# A two-helix minibinder against a Chengkuizengella NUDIX hydrolase

The starting design was a 65-residue minibinder that rested two helices against a NUDIX hydrolase from Chengkuizengella. All structures and outcomes described here were computed, and none was measured.

Target sequence: MRPIKNITKAAITLNDKILLTKNKDKDGDYFLLPSEPQKSGEQLRVTLKRGFTTKSGYEIDVHEMLYVKEYMAEYYDNPEWEKETHQVDYYFKCNFSKDEITNANKLNLDKNIYEWIDLEALDGVRVYPEDLENILKYGHS

Starting design: QSEEERRRRDELQSQLALRFLEAMRAMSARGLSPEERKAYVSRLREIEALPPAEAIKEVEALIAQ

Here is the predicted structure of the unmutated complex.
Amino acid sequence: MRPIKNITKAAITLNDKILLTKNKDKDGDYFLLPSEPQKSGEQLRVTLKRGFTTKSGYEIDVHEMLYVKEYMAEYYDNPEWEKETHQVDYYFKCNFSKDEITNANKLNLDKNIYEWIDLEALDGVRVYPEDLENILKYGHS
Amino acid sequence: QSEEERRRRDELQSQLALRFLEAMRAMSARGLSPEERKAYVSRLREIEALPPAEAIKEVEALIAQ
Repeated sequence: MRPIKNITKAAITLNDKILLTKNKDKDGDYFLLPSEPQKSGEQLRVTLKRGFTTKSGYEIDVHEMLYVKEYMAEYYDNPEWEKETHQVDYYFKCNFSKDEITNANKLNLDKNIYEWIDLEALDGVRVYPEDLENILKYGHS
Repeated sequence: QSEEERRRRDELQSQLALRFLEAMRAMSARGLSPEERKAYVSRLREIEALPPAEAIKEVEALIAQ
């Protein structure tokens, strides 16, 4: 009855920083992991690699799954929700490919979209999921 | 019937996804300037809007360049 949406999330780290997408709402800036909804016919890792590279222009390698997190629309305070949402987020450890790192020119990511945040500073920024630091700390192969 | 059509669509999407990965790997290996990368990715996004069978051929042509 209710469709389940599968969303891939990239935990891309480099030099003790994590790459996040910058967003804004009425309360100011907030940060999300880069993500891509799964297409039918694609494996999750393929979806994430394709989605990130198409949006950013840079190739990543997708490694182990760190965590799986499930969301249900019932937790929204919106009784008029016409379509109940059931979403599963899959978190993967990722790195930029060796070729991207070894090219003479450094990564030229769009600073309007992306920001590098120190892993040690995550508890001081408005980031979602709110337990991202725990996912990164305790998630492993 | 419609399950066979869905299966064929998924098979084509799987093939297309692999070709996209090959194109993206080729882009990374070439060490393109930011401007050249933007053009390459823009072309890939145009190809993505095509029917999968046609998209596969266009990605293969892009890789061969």

The binder's first helix ran from the target's Lys39–Glu42 loop, along the helix bearing Val46, Lys49, Arg50 and Thr53, to the acidic Glu59, Asp99 and Glu100. Its second helix lay against the target's Thr54, Gly57 and Tyr58, with salt bridges at either end of the contact. Each trial altered the reference, meaning the best design up to that point, and was compared with it.

## 1. Position 48

With aspartate in place of the binder's Glu48, the design outperformed the reference in silico. Both acids formed salt bridges with the target's Lys39 and Arg50, so the contacts did not explain the gain, although a shorter side chain may give up less freedom on binding. The change was carried forward.

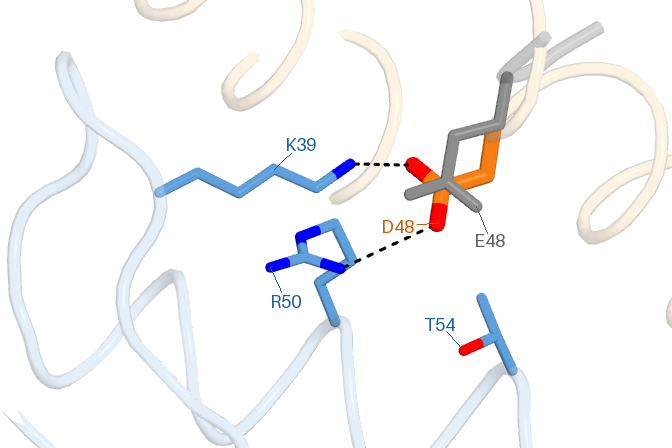
Aspartate (orange) in place of Glu48 (gray), with the target's Lys39, Arg50 and Thr54 in blue. Each close-up shows one of several predicted models, with close polar atoms joined by dashes; only those that persist from model to model count as bonds in the text.

## 2. Positions 17 and 29

Tyrosine in place of the binder's Ala17, together with leucine in place of Ala29, was predicted to diminish binding sharply. Ala17 had rested against the target's Glu42, while Ala29 only grazed Asp99 and Asn103. The variant could not be placed reliably on the target. Added bulk may have crowded the interface, but neither change could be blamed alone, and both were dropped.

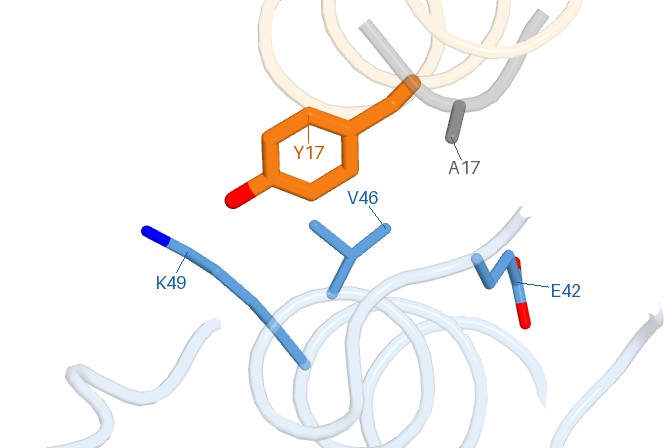
Tyrosine in place of Ala17, near the target's Glu42, Val46 and Lys49.

## 3. Position 27

Asparagine in place of the binder's Met27 ranked far worse and was discarded. The methionine had only brushed the target's Thr53, Gly57 and Glu100, yet the variant had no dependable binding position. Such light contacts hardly explained the loss; asparagine, a poor helix former, may have unsettled the binder itself.

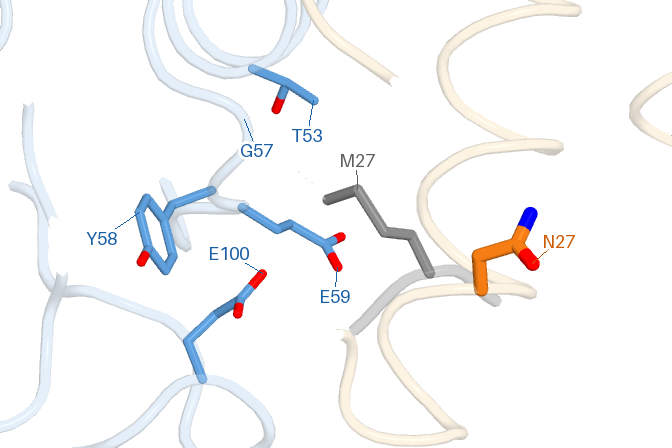
Asparagine in place of Met27, near the target's Thr53, Gly57 and Glu100.

## 4. Position 17

Serine in place of the binder's Ala17 was predicted to boost binding. It kept alanine's contact with the target's Glu42 and added a hydrogen bond to it, while the binder's Gln13 lost its own bond to that glutamate. A small hydroxyl side chain apparently suited the carboxylate at close range. This design became the reference.

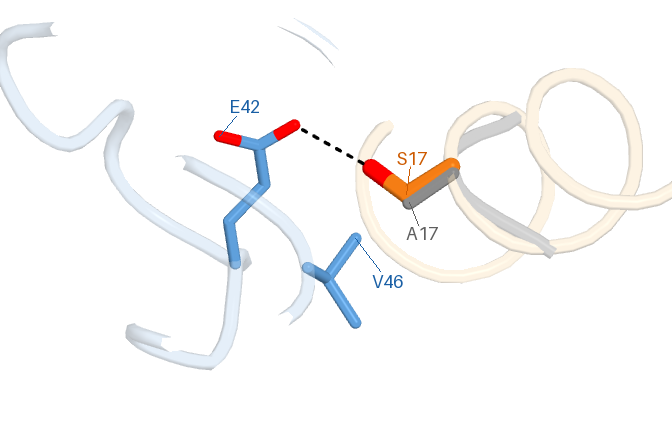
Serine in place of Ala17, with the target's Glu42 and Val46.

## 5. Position 16

The design with alanine in place of the binder's Leu16 ranked better and was adopted. Neither residue touched the target consistently. Elsewhere, the binder's Asp48 gained a backbone hydrogen bond with the target's Lys39, while its Gln13 and Ser28 lost close contact with the target's Gly41 and Glu59, respectively. The benefit was presumably indirect, perhaps a small shift in how the helices sat.

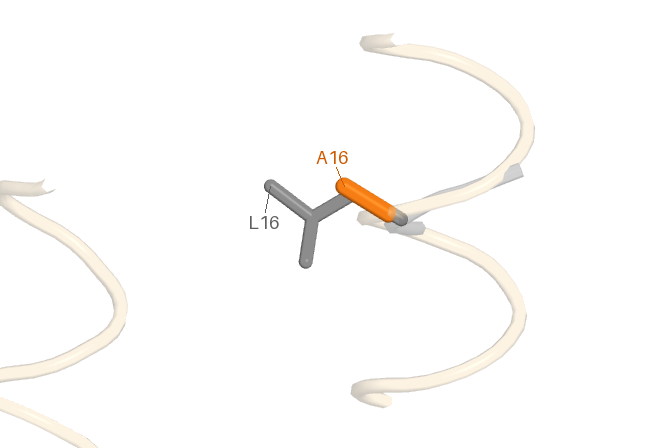
Alanine in place of Leu16, with no target residue close enough to be drawn.

## 6. Position 17

Asparagine in place of the binder's Ser17 was expected to hurt considerably. It touched the target's Glu42 and Val46 but lacked serine's hydrogen bond, and the binder's Phe20 came against the target's Thr54. Since alanine had managed without that bond, the larger side chain probably also fitted poorly. Serine stayed.

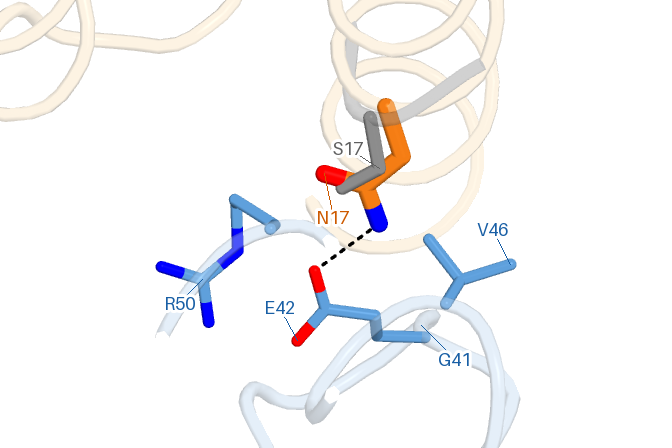
Asparagine in place of Ser17, among the target's Gly41, Glu42, Val46 and Arg50.

## 7. Positions 20 and 28

Methionine in place of the binder's Phe20, combined with threonine in place of Ser28, outperformed the reference in silico. Phe20 had leaned on the target's Arg50, whereas methionine only skimmed Thr54. Ser28 had hydrogen-bonded to the target's Glu59 and touched Glu100; threonine bonded to both and also contacted Asp99. A hydroxyl with an extra methyl group plausibly fitted this acidic cluster more snugly, but the credit could not be divided. Both changes were kept.

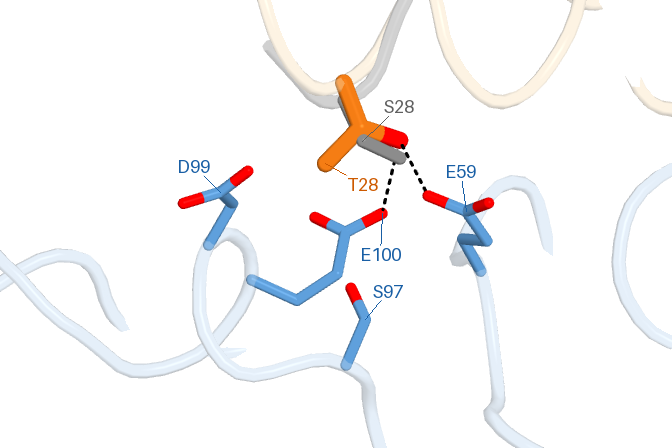
Threonine in place of Ser28, with the target's Glu59, Ser97, Asp99 and Glu100.

## 8. Position 41

Tyrosine in place of the binder's Val41 underperformed in silico. Valine had contacted the target's Gly57, and the ring reached Thr53 and Thr54 as well. However, the binder's Arg25 lost its salt bridge to the target's Asp99 and approached the like-charged Lys49, while the binder's Arg45 lost its hydrogen bond to the backbone of the target's Lys55. The ring seemed to buy local contact by shifting the wider interface, and valine was retained.

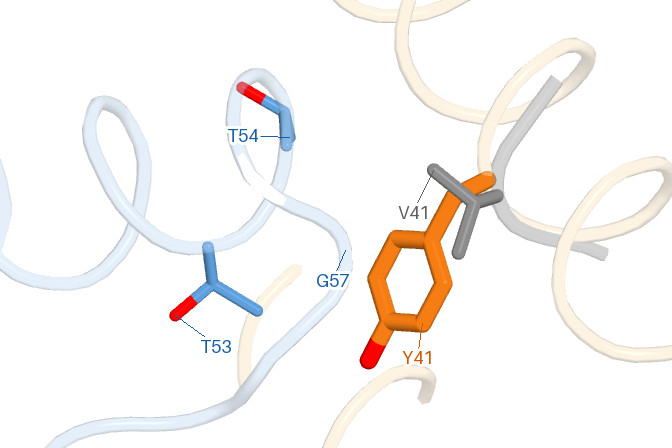
Tyrosine in place of Val41, against the target's Thr53, Thr54 and Gly57.

## 9. Positions 14 and 37

Arginine in place of the binder's Ser14, with glutamine in place of Arg37, ranked far worse. Ser14 had scarcely met the target's Gly41, but Arg37 had hydrogen-bonded to the backbone of Gly57, lain against Tyr58 and formed a salt bridge with Glu100. No trustworthy complex emerged. Losing that charge was a plausible cause, though added bulk at position 14 could have contributed. Neither change was kept.

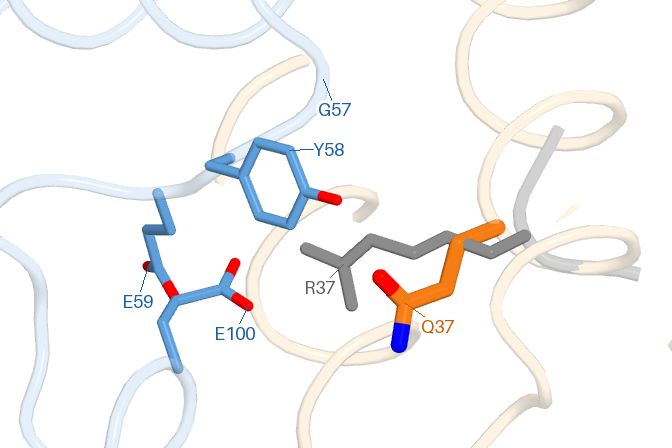
Glutamine in place of Arg37, laid onto the reference's pose near the target's Gly57, Tyr58 and Glu100.

## 10. Position 29

Serine in place of the binder's Ala29 left predicted binding about the same. Both residues only grazed the target's Asp99, and the hydroxyl found no new partner at this edge of the interface. The reference kept its alanine.

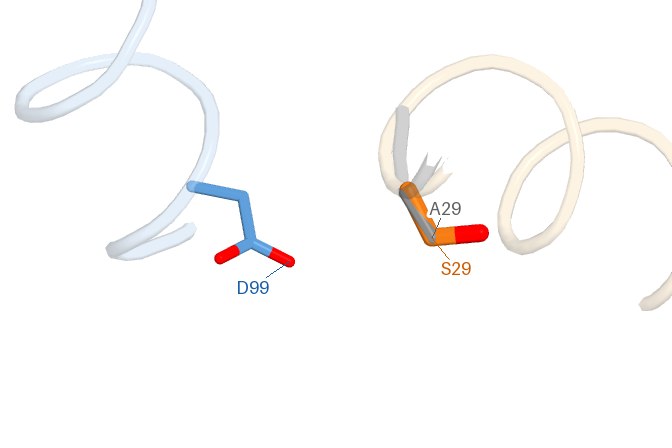
Serine in place of Ala29, beside the target's Asp99.

## 11. Position 37

Lysine in place of the binder's Arg37 ranked about level with the reference. It preserved the hydrogen bond to the backbone of the target's Gly57, the contact with Tyr58 and the salt bridge with Glu100. Either long, positive side chain appeared able to do this job, and arginine remained.

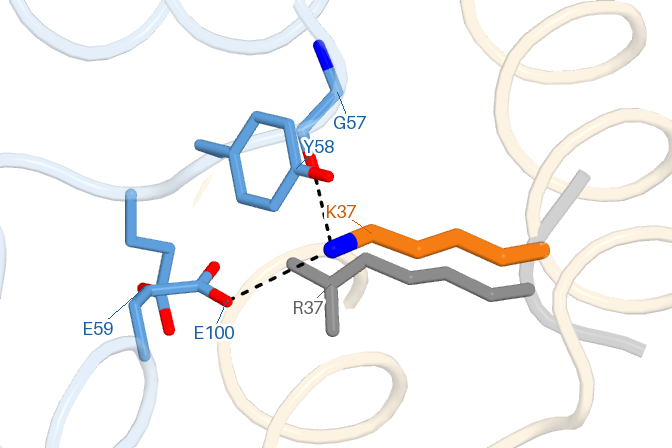
Lysine in place of Arg37, with the target's Gly57, Tyr58, Glu59 and Glu100.

## 12. Position 21

Glutamate in place of the binder's Leu21 was predicted to diminish binding. Leucine had nestled against the target's Val46, Lys49 and Arg50; of these, glutamate touched only Lys49, forming a salt bridge. Lysine and arginine offer nonpolar stems as well as charged tips, and covering those stems and the valine was apparently worth more than the ion pair. The change was rejected.

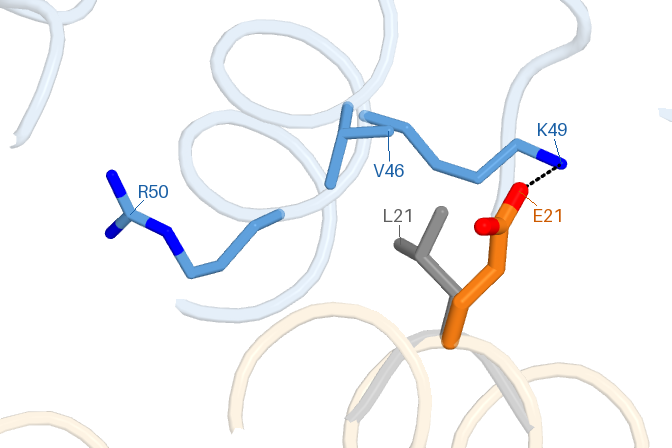
Glutamate in place of Leu21, facing the target's Val46, Lys49 and Arg50.

## 13. Position 25

With tyrosine in place of the binder's Arg25, the design underperformed badly in silico. Arginine had formed salt bridges with the target's Glu59 and Asp99, whereas the variant's position on the target was uncertain. A rigid, uncharged ring may have been ill suited to this acidic surface. The reference stood.

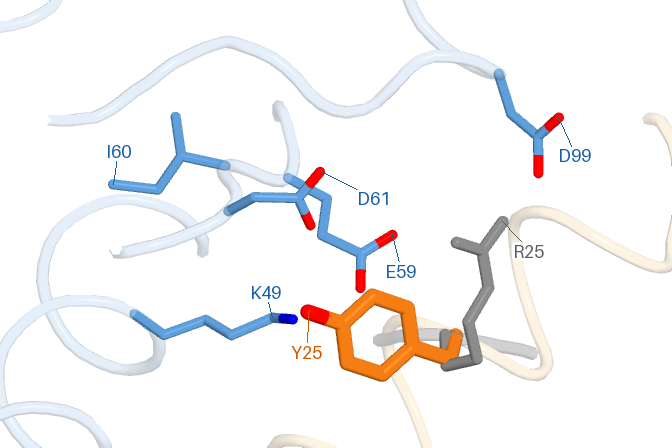
Tyrosine in place of Arg25, laid onto the reference's pose near the target's Lys49, Glu59 and Asp99.

## 14. Position 37

Isoleucine in place of the binder's Arg37 was expected to hurt severely. The variant found no convincing placement. A short, branched hydrocarbon could supply neither the hydrogen bond to the target's Gly57 nor the salt bridge with Glu100, both of which arginine and lysine had made, and this likely explained the loss. It was not carried forward.

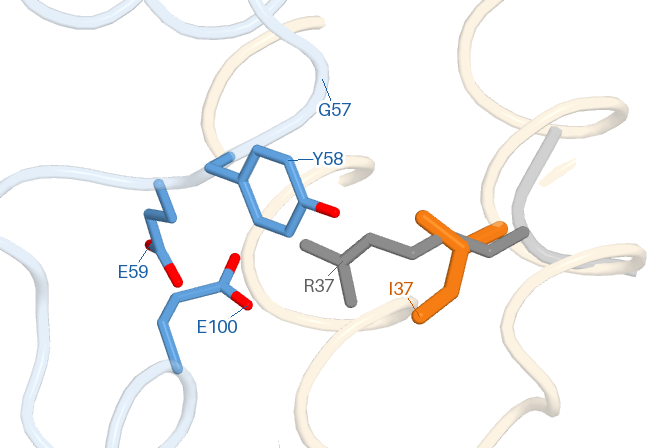
Isoleucine in place of Arg37, laid onto the reference's pose near the target's Gly57, Tyr58 and Glu100.

## 15. Position 25

Lysine in place of the binder's Arg25 made little difference to predicted binding. It lost the salt bridges to the target's Glu59 and Asp99 and only brushed Glu59. Those particular bridges therefore seemed dispensable, and tyrosine's earlier result may have reflected its shape or the loss of positive charge nearby. Arginine stayed in the reference.

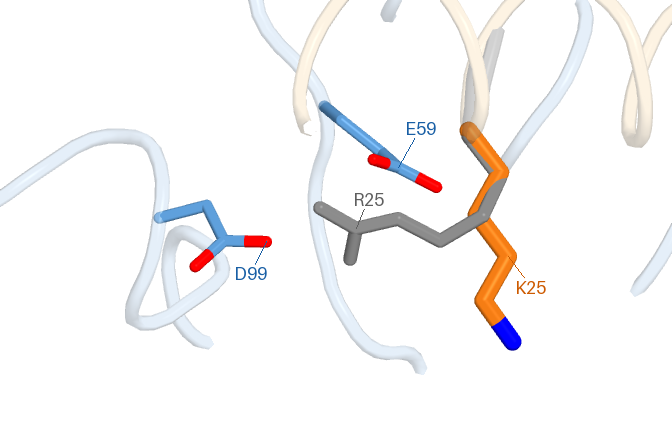
Lysine in place of Arg25, near the target's Glu59 and Asp99.

## 16. Positions 13 and 45

Arginine in place of the binder's Gln13, alongside glutamate in place of Arg45, ranked far worse. Like glutamine, the new arginine touched the target's Lys39, but it brought a like charge close. Arg45 had lain against the target's Thr54 and hydrogen-bonded to the backbone of Thr54 and Lys55; glutamate, unable to donate such bonds, kept only faint contact with Thr54. Either change could have caused the decline, and both were dropped.

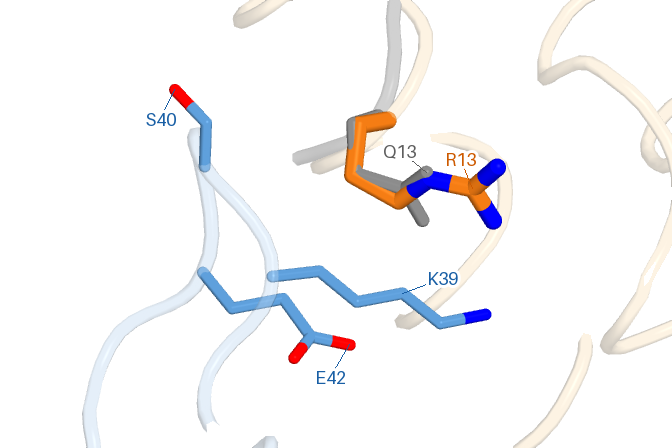
Arginine in place of Gln13, near the target's Lys39, Ser40 and Glu42.

## The final design

The best design was the one from trial 7, which differed from the start in carrying Ala16, Ser17, Met20, Thr28 and Asp48. It ranked far better than the starting design, and its interface was predicted with confidence.

Final design: QSEEERRRRDELQSQASLRMLEAMRAMTARGLSPEERKAYVSRLREIDALPPAEAIKEVEALIAQ

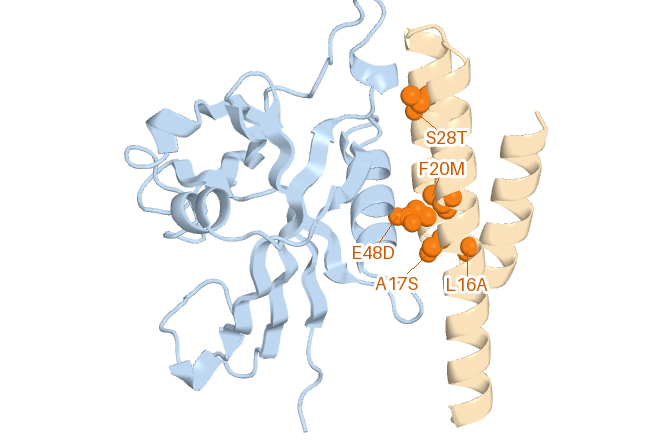
The final complex, with the target in pale blue, the binder in pale orange and the side chains that differ from the start as orange spheres.

## What the target wanted from a binder

The predictions favored a nonpolar center flanked by well-matched polar groups. In the center, the binder's Leu21 and Met24 covered the target's helix from Val46 to Thr53, and a compact valine at position 41 met the target's Gly57. Toward the target's Lys39–Glu42 loop, they favored serine at binder position 17 for Glu42 and aspartate at 48 for Lys39 and Arg50; the binder's Asp10, never varied, bonded to the target's Ser40.

Facing the target's Glu59, Asp99 and Glu100, the predictions favored arginine or lysine at binder positions 25 and 37. A hydroxyl at 28 supplied hydrogen bonds there, though threonine was tested only together with Met20. Away from direct contact, alanine was preferred to leucine at 16.

The changes to avoid were asparagine at 17 or 27, glutamate at 21, tyrosine at 25 or 41, and isoleucine at 37. Bulk at 17, positive charge at 13 and an acid replacing the backbone-binding Arg45 were also suspect, on the weaker evidence of paired changes.